The target is a tick transposon protein from Rhipicephalus microplus, possibly just one domain of it.

Target sequence: MWLLENDTPPRPLPKTGISRRARAFLLRLRTDCSRTAARQFRFTSSGSPSCAECPAEETTEHILLHCPGYTEQRRRLFDAYSRLGLPHVSLDHLRFPQAPRSSLMRAFEALLEFFGDAALIARL

Starting nanobody, numbered sequentially along its chain: EVQLVESGGGLVQAGGSLGLSCSASGLTFSDYSMGWYRQAPGKQREFVARITRSDFEMYADTVKGRFTISRDNAKNTVYLQMNSLKPEDTAVYYCSSRELLGDEYWGQGTLVTVSS

Predicted complex (target, then binder):
Amino acid sequence: MWLLENDTPPRPLPKTGISRRARAFLLRLRTDCSRTAARQFRFTSSGSPSCAECPAEETTEHILLHCPGYTEQRRRLFDAYSRLGLPHVSLDHLRFPQAPRSSLMRAFEALLEFFGDAALIARL
Amino acid sequence: EVQLVESGGGLVQAGGSLGLSCSASGLTFSDYSMGWYRQAPGKQREFVARITRSDFEMYADTVKGRFTISRDNAKNTVYLQMNSLKPEDTAVYYCSSRELLGDEYWGQGTLVTVSS
């Protein structure tokens, strides 16, 4: 079981209120199993680890926190987390929000909408 | 077959208000995130607003404080209330629906013209 920065176990993903596909996507995100270019290069040694939007490697952290190609989508995501009273400085803040169920569901919705708006759902 | 039908577009003076609605059929409406996008002539389609399945509202920075999205699951309808309209809000407005990680569906669009 992963522990957050303060030794708190992460809240489990909800069993209801999200589809099986959305839950599976969130699980891949939490376990670093998303099919980013950097991960695919690491396992296949073929292709490129590079982000299509900028010179950096395409990691989950790059997509969510740094890539200039997703600035508007990220701004909406960060605004959503702020309105919920949630931090959004680190990858783990975004992947493991600590909130009551209603706010938790809204945070996951905002996170999934980020990937939908970035057109990354089918690939990752 | 999923159908999204927008209505409420028209001509309005700058500073005025206009309400758009979008009726959905052929889907379980409460399972969908609903949104509005717009496209001005010669420009790319841009995000305007979204309301999630849990009624969580998201807005583009250009419309915050002026536009309000809402939904009525009993009527299978999403609304966009547009206040303090500006000429730069002139565009074809498209309703969209998205199941989380599912297909995205689009309406035919409704024209909004804001005159100065």

Every structure and outcome here comes from computational prediction, and no binding has been measured.

Problem: What does Glu57Tyr/Arg98Ser/Leu100Ile do to the starting nanobody, our first baseline?

Solution: Predicted affinity falls sharply, and no reliable pose emerges. In the baseline, Glu57 hydrogen-bonds through its backbone to target Arg83, Leu100 rests on target Leu112, and Arg98 forms salt bridges with target Glu113 and Asp117. Serine cannot supply that charge, a plausible but unisolated cause.

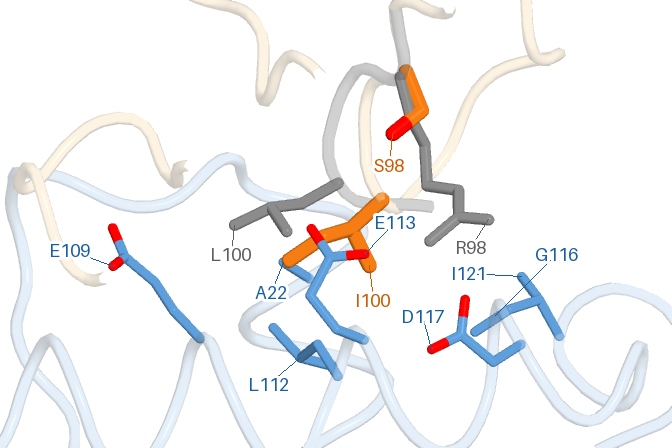
Leu100Ile and Arg98Ser overlaid on the baseline pose near target Leu112, Glu113 and Asp117, with old side chains gray, new ones orange and target residues blue. These views use one predicted model apiece and draw its polar contacts as dashes; only those that persist from model to model count as bonds in the text.

Problem: How does Thr52Arg/Met58Tyr, in CDR2, fare?

Solution: It ranks far lower. Thr52 hydrogen-bonds to target Glu109, and Met58 lies against target Ala110. The variant cannot be placed with confidence, perhaps because the larger side chains crowd this helix.

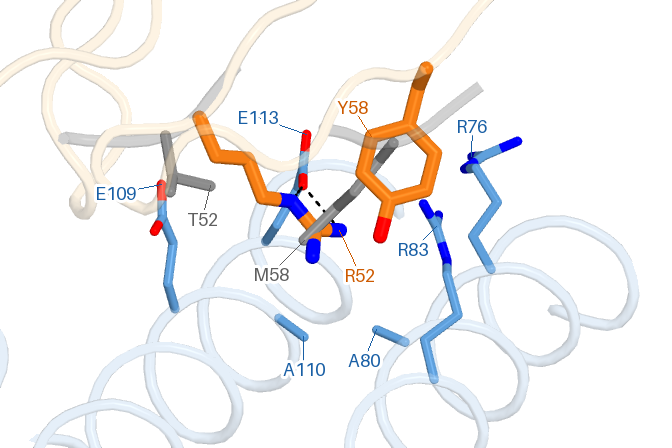
Thr52Arg and Met58Tyr beside target Glu109 and Ala110.

Problem: What follows from the conservative pair Phe56Tyr/Arg98Lys?

Solution: The variant is predicted to bind much more weakly, and its pose is uncertain. Phe56 nestles among target Ala80, Arg83, Leu84 and Arg106, where an added hydroxyl may fit poorly. Lysine keeps the charge of Arg98 but spreads it differently, so either replacement could matter.

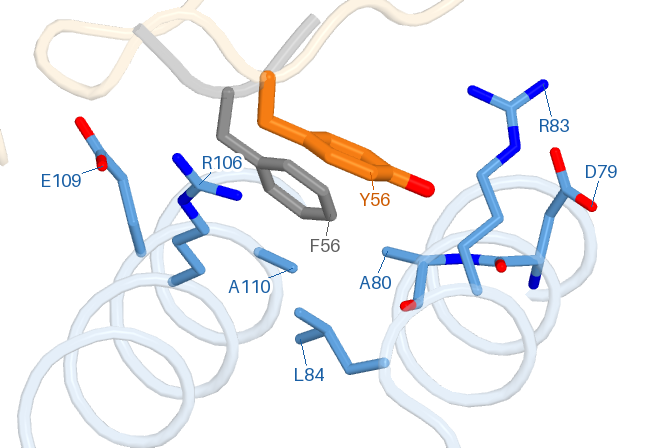
Phe56Tyr among target Ala80, Arg83, Leu84 and Arg106.

Problem: Where does Arg53Leu/Glu57Pro rank?

Solution: Below the baseline, with no dependable pose. Arg53 hydrogen-bonds to the backbone of target Gly17, which a leucine side chain cannot do, while proline restricts the backbone that meets target Arg83. These contacts do not settle the cause.

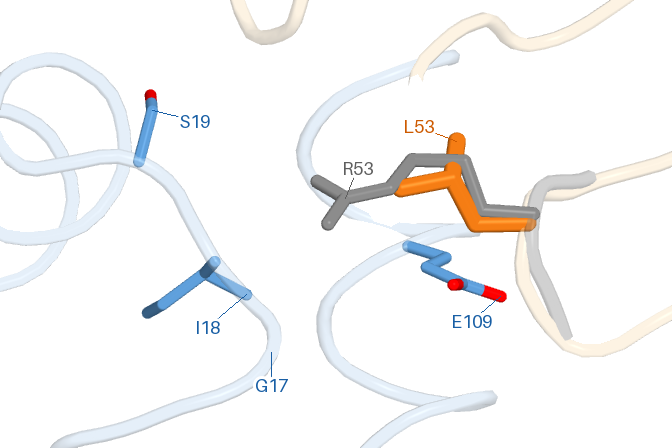
Arg53Leu overlaid on the baseline pose near target Gly17 and Ser19.

Problem: What happens with Arg53His/Met58Phe?

Solution: Predicted affinity falls, and the placement is doubtful. Histidine has less reach than arginine toward target Gly17, and a rigid ring may suit the space by target Ala110 less well than flexible methionine.

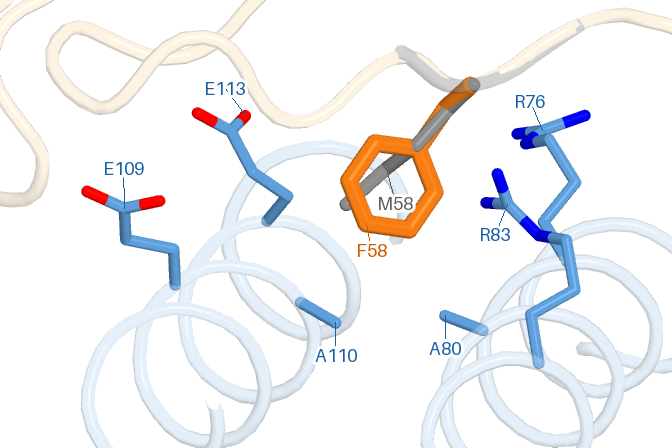
Met58Phe overlaid on the baseline pose near target Arg76 and Ala110.

Problem: What is the effect of Arg50His/Ser54Gly/Leu100Ile?

Solution: The set is predicted to be very harmful and yields no trustworthy complex. Arg50 pairs with target Glu113 and Asp117, and the Ser54 hydroxyl bonds to target Glu109. Mostly neutral histidine and glycine would probably give up these interactions, while isoleucine alters the shape presented to target Leu112.

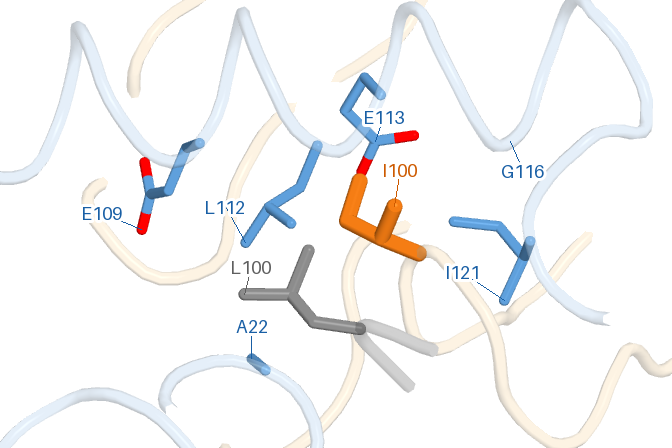
Leu100Ile overlaid on the baseline pose beside target Leu112.

Problem: How does Ser33Trp/Arg98Pro, spanning CDR1 and CDR3, compare?

Solution: It ranks much lower, without a settled pose. Ser33 and Arg98 both engage target Glu113. Tryptophan may be too large for the serine's place, and proline offers the acid no countercharge.

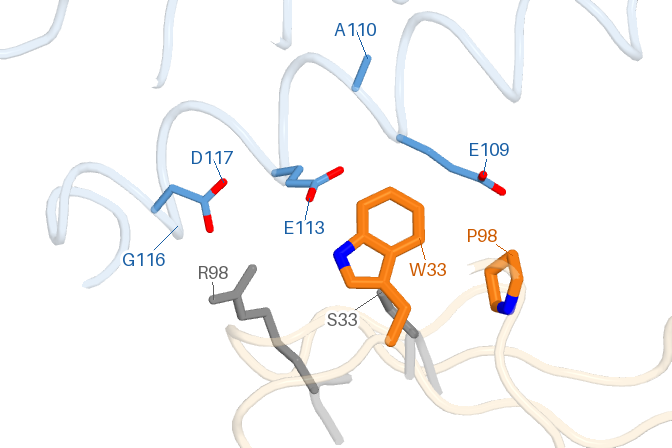
Ser33Trp and Arg98Pro facing target Glu113 and Asp117.

Problem: What about the neighboring replacements Asp55Trp/Phe56Glu?

Solution: Binding is predicted to be far weaker, and the pose is unresolved. Asp55 only grazes target Arg106, so the likelier cause is trading the Phe56 ring for a charge beside nonpolar target Ala80 and Leu84.

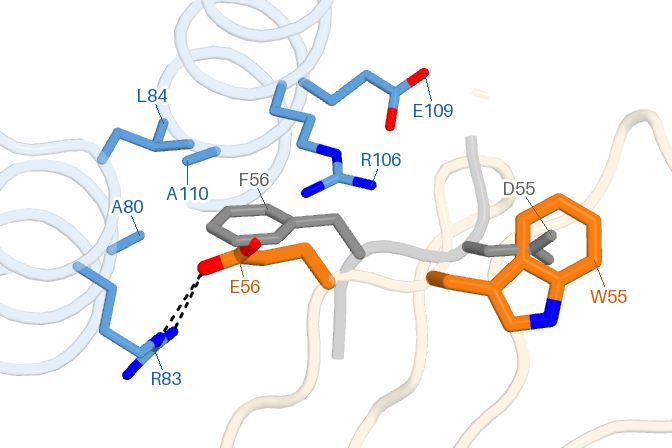
Asp55Trp and Phe56Glu near target Arg83, Leu84 and Arg106.

Problem: What does Leu100Lys/Leu101Lys do in CDR3?

Solution: Predicted affinity drops steeply, leaving no credible pose. Leu100 touches target Leu112, while Leu101 covers target Arg21, Ala22, Phe25 and Ile121. This largely nonpolar patch, edged by arginine, probably disfavors added positive charge.

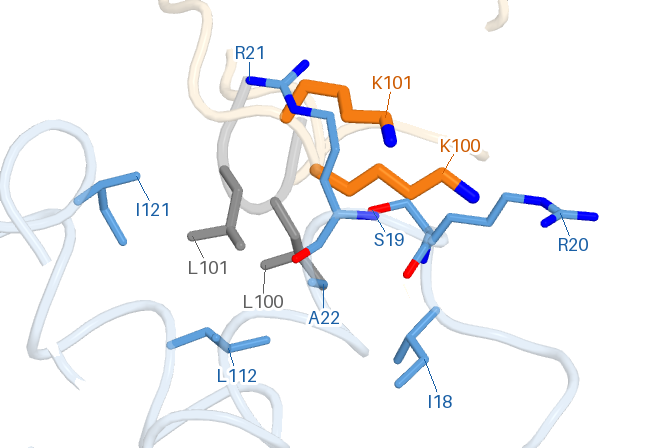
Leu100Lys and Leu101Lys overlaid on the baseline pose near target Arg21, Leu112 and Ile121.

Problem: How does Thr52Leu/Arg53Glu/Glu57Pro fare?

Solution: It ranks higher and becomes the baseline. Leu52 trades threonine's hydrogen bond for broader packing along target Glu109, Ala110 and Glu113. Pro57 keeps the backbone bond to target Arg83. Glu53 gives up target Gly17 and rests on Glu109, despite the like charges of Glu109 and Glu113. Elsewhere, Met58 shifts from target Ala110 to Arg76, and Arg50 loses target Asp117. The leucine's packing may outweigh these costs, but no replacement can be credited alone.

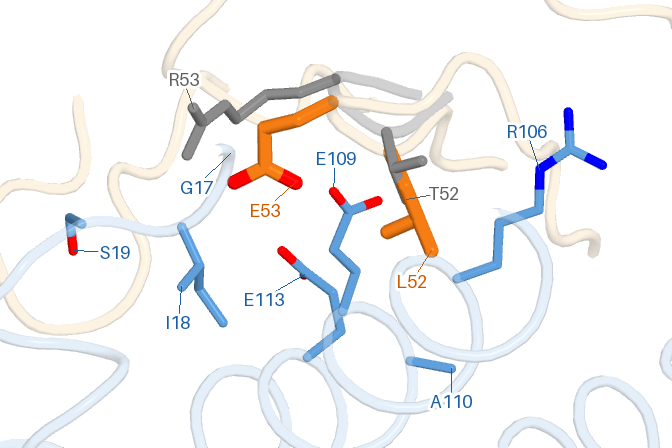
Thr52Leu and Arg53Glu beside target Glu109, Ala110 and Glu113.

Problem: What comes of Arg50Pro/Ser54Arg/Asp103Glu?

Solution: The nanobody is predicted to bind much more weakly, in a different pose. Pro50 loses the salt bridge to target Glu113, and Arg54 finds no steady partner to replace serine's bonds to target Glu109. Position 103 has no lasting contact before or after, which points toward the CDR2 replacements.

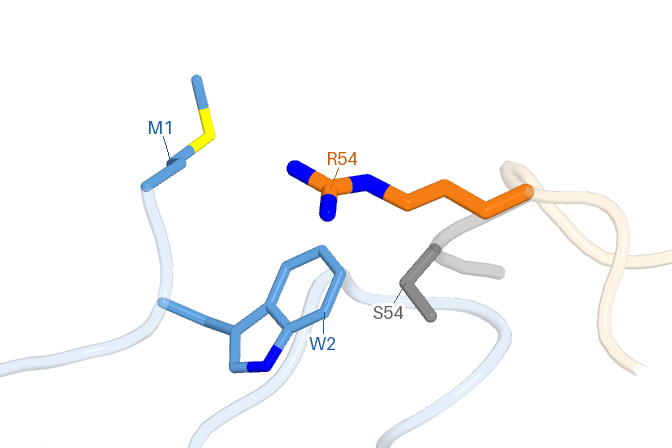
Ser54Arg near target Met1 and Trp2, with the old binder overlaid on the new pose.

Problem: Where does Tyr59Glu/Arg98Lys stand?

Solution: It ranks lower. Lys98 preserves the salt bridges to target Glu113 and Asp117 but lacks arginine's packing on target Gly116, and Glu59 loses a faint touch on target Arg76. Glu53 also slips off target Glu109, and Leu101 off target Phe25. Charge alone may therefore be insufficient at 98.

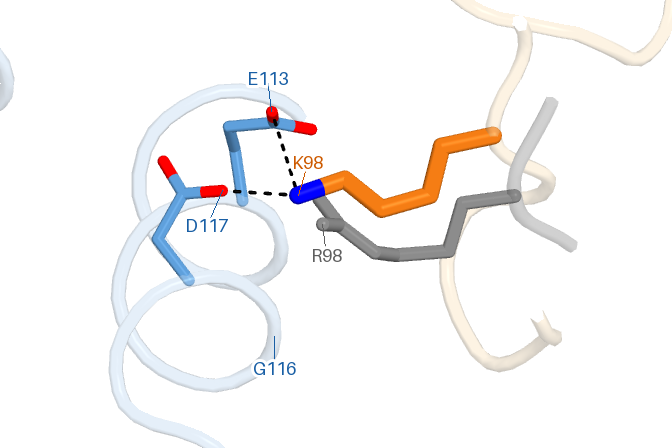
Arg98Lys with target Glu113, Gly116 and Asp117.

Problem: What is the result of Leu100Phe/Leu101Gly?

Solution: Predicted affinity rises, and both replacements are carried forward. Leu100 touched target Ala22 and Leu112, whereas Phe100 also reaches Arg21, Phe25 and Ile121, previously covered by Leu101. Gly101 keeps the backbone bond to target Arg21 and plausibly makes room for the ring.

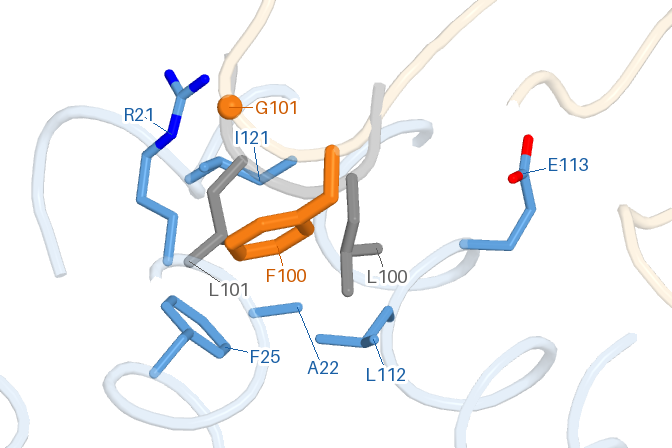
Leu100Phe and Leu101Gly near target Arg21, Phe25, Leu112 and Ile121.

Problem: How does Phe56Trp/Pro57Leu/Arg98His compare?

Solution: It ranks far below the baseline and has no reliable pose. Tryptophan may overfill the Phe56 site by target Leu84, leucine loosens the backbone near target Arg83, and histidine is a poor substitute for arginine at target Glu113 and Asp117. Their shares cannot be separated.

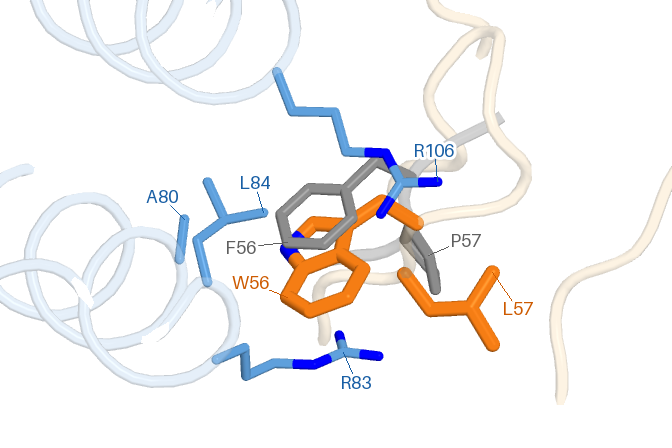
Phe56Trp and Pro57Leu near target Arg83, Leu84 and Arg106.

Problem: What does Tyr59Leu/Phe100Gln do?

Solution: This variant is predicted to bind more tightly and becomes the baseline. Gln100 gives up most of the ring's packing but keeps target Leu112. Its amide hydrogen-bonds to the backbone of target Gly17 and Ser19, and its own backbone also bonds to Ser19. Framework Tyr37 gains a hydrogen bond to target Asp117, while Leu59, like tyrosine, just brushes target Arg76. The new polar contacts are the likeliest explanation.

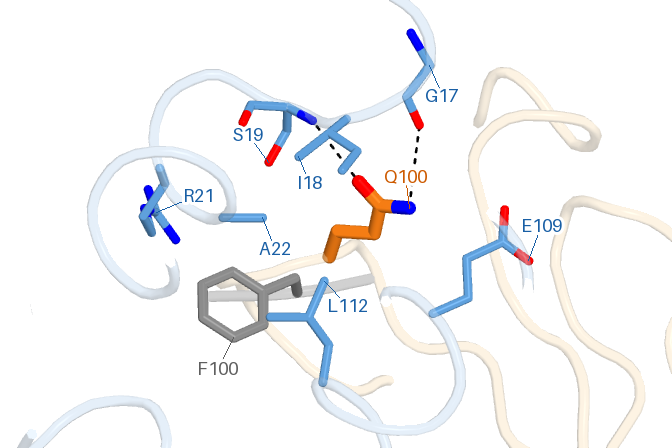
Phe100Gln beside target Gly17, Ser19 and Leu112.

Problem: What follows from Ser33Asn/Ser54Asn/Gly101Pro?

Solution: The combination is predicted to be strongly harmful, with an uncertain pose. The serines bond to target Glu113 and Glu109, where asparagine may be too long. Proline lacks a backbone NH and could disturb the bond from position 101 to target Arg21.

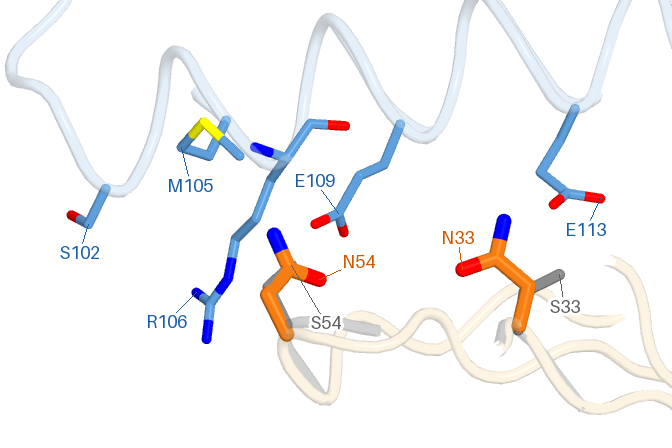
Ser33Asn and Ser54Asn overlaid on the baseline pose near target Glu109 and Glu113.

Problem: How does Leu52Tyr/Gly101Asp fare?

Solution: Predicted affinity falls a long way, and no convincing pose remains. Tyrosine may crowd the helix where Leu52 meets target Ala110. Aspartate adds charge and restricts the backbone where Gly101 meets target Arg21, so either could be responsible.

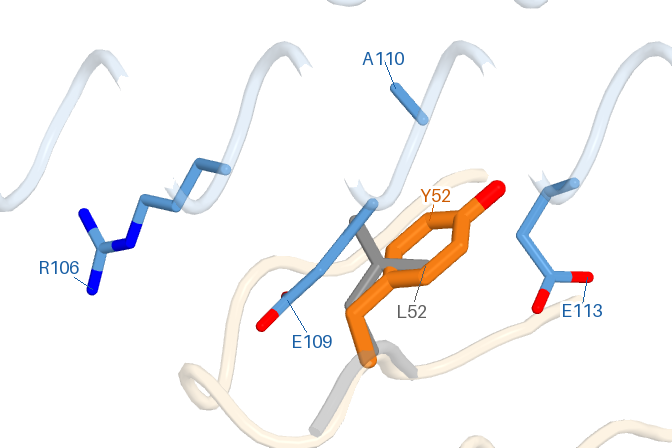
Leu52Tyr overlaid on the baseline pose beside target Glu109, Ala110 and Glu113.

The best design carries Thr52Leu/Arg53Glu/Glu57Pro/Tyr59Leu/Phe100Gln's replacements along with Leu101Gly, position 100 having passed from leucine through phenylalanine to glutamine. It ranks far above the start, and its predicted interface is confident.

Final sequence: EVQLVESGGGLVQAGGSLGLSCSASGLTFSDYSMGWYRQAPGKQREFVARILESDFPMLADTVKGRFTISRDNAKNTVYLQMNSLKPEDTAVYYCSSREQGGDEYWGQGTLVTVSS

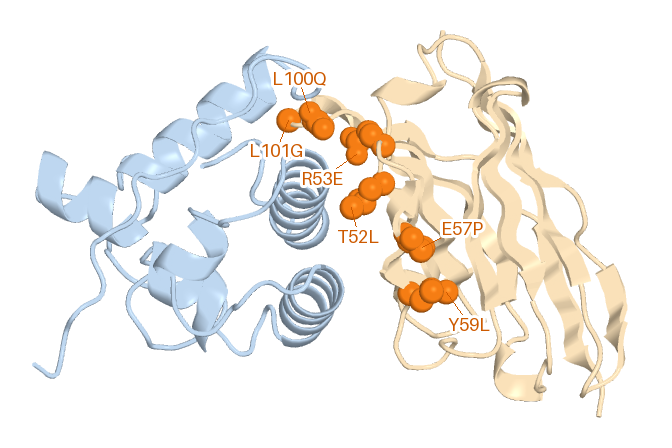
The final complex, with the target pale blue, the binder pale orange and side chains that differ from the start as orange spheres.

The predictions favor a binder that meets the target's acidic Glu109, Glu113 and Asp117 with arginines at 50 and 98, small hydroxyls at 33 and 54, and Tyr37. Leucine suits position 52 along that helix, and phenylalanine suits 56 beside target Ala80 and Leu84. In the framework, Phe47 rests on target Arg76, while Asp61 and Lys64 pair with target Arg75 and Asp79. In CDR3, glutamine at 100 with glycine at 101 engages the backbone of the target's Gly17 to Ser19 loop and keeps the bond to Arg21.

The predictions disfavor replacing those arginines or serines, altering Phe56, placing very bulky residues at 52 or rings at 58, and adding charge at 100 or 101. Because every trial combined replacements, these preferences remain inferences.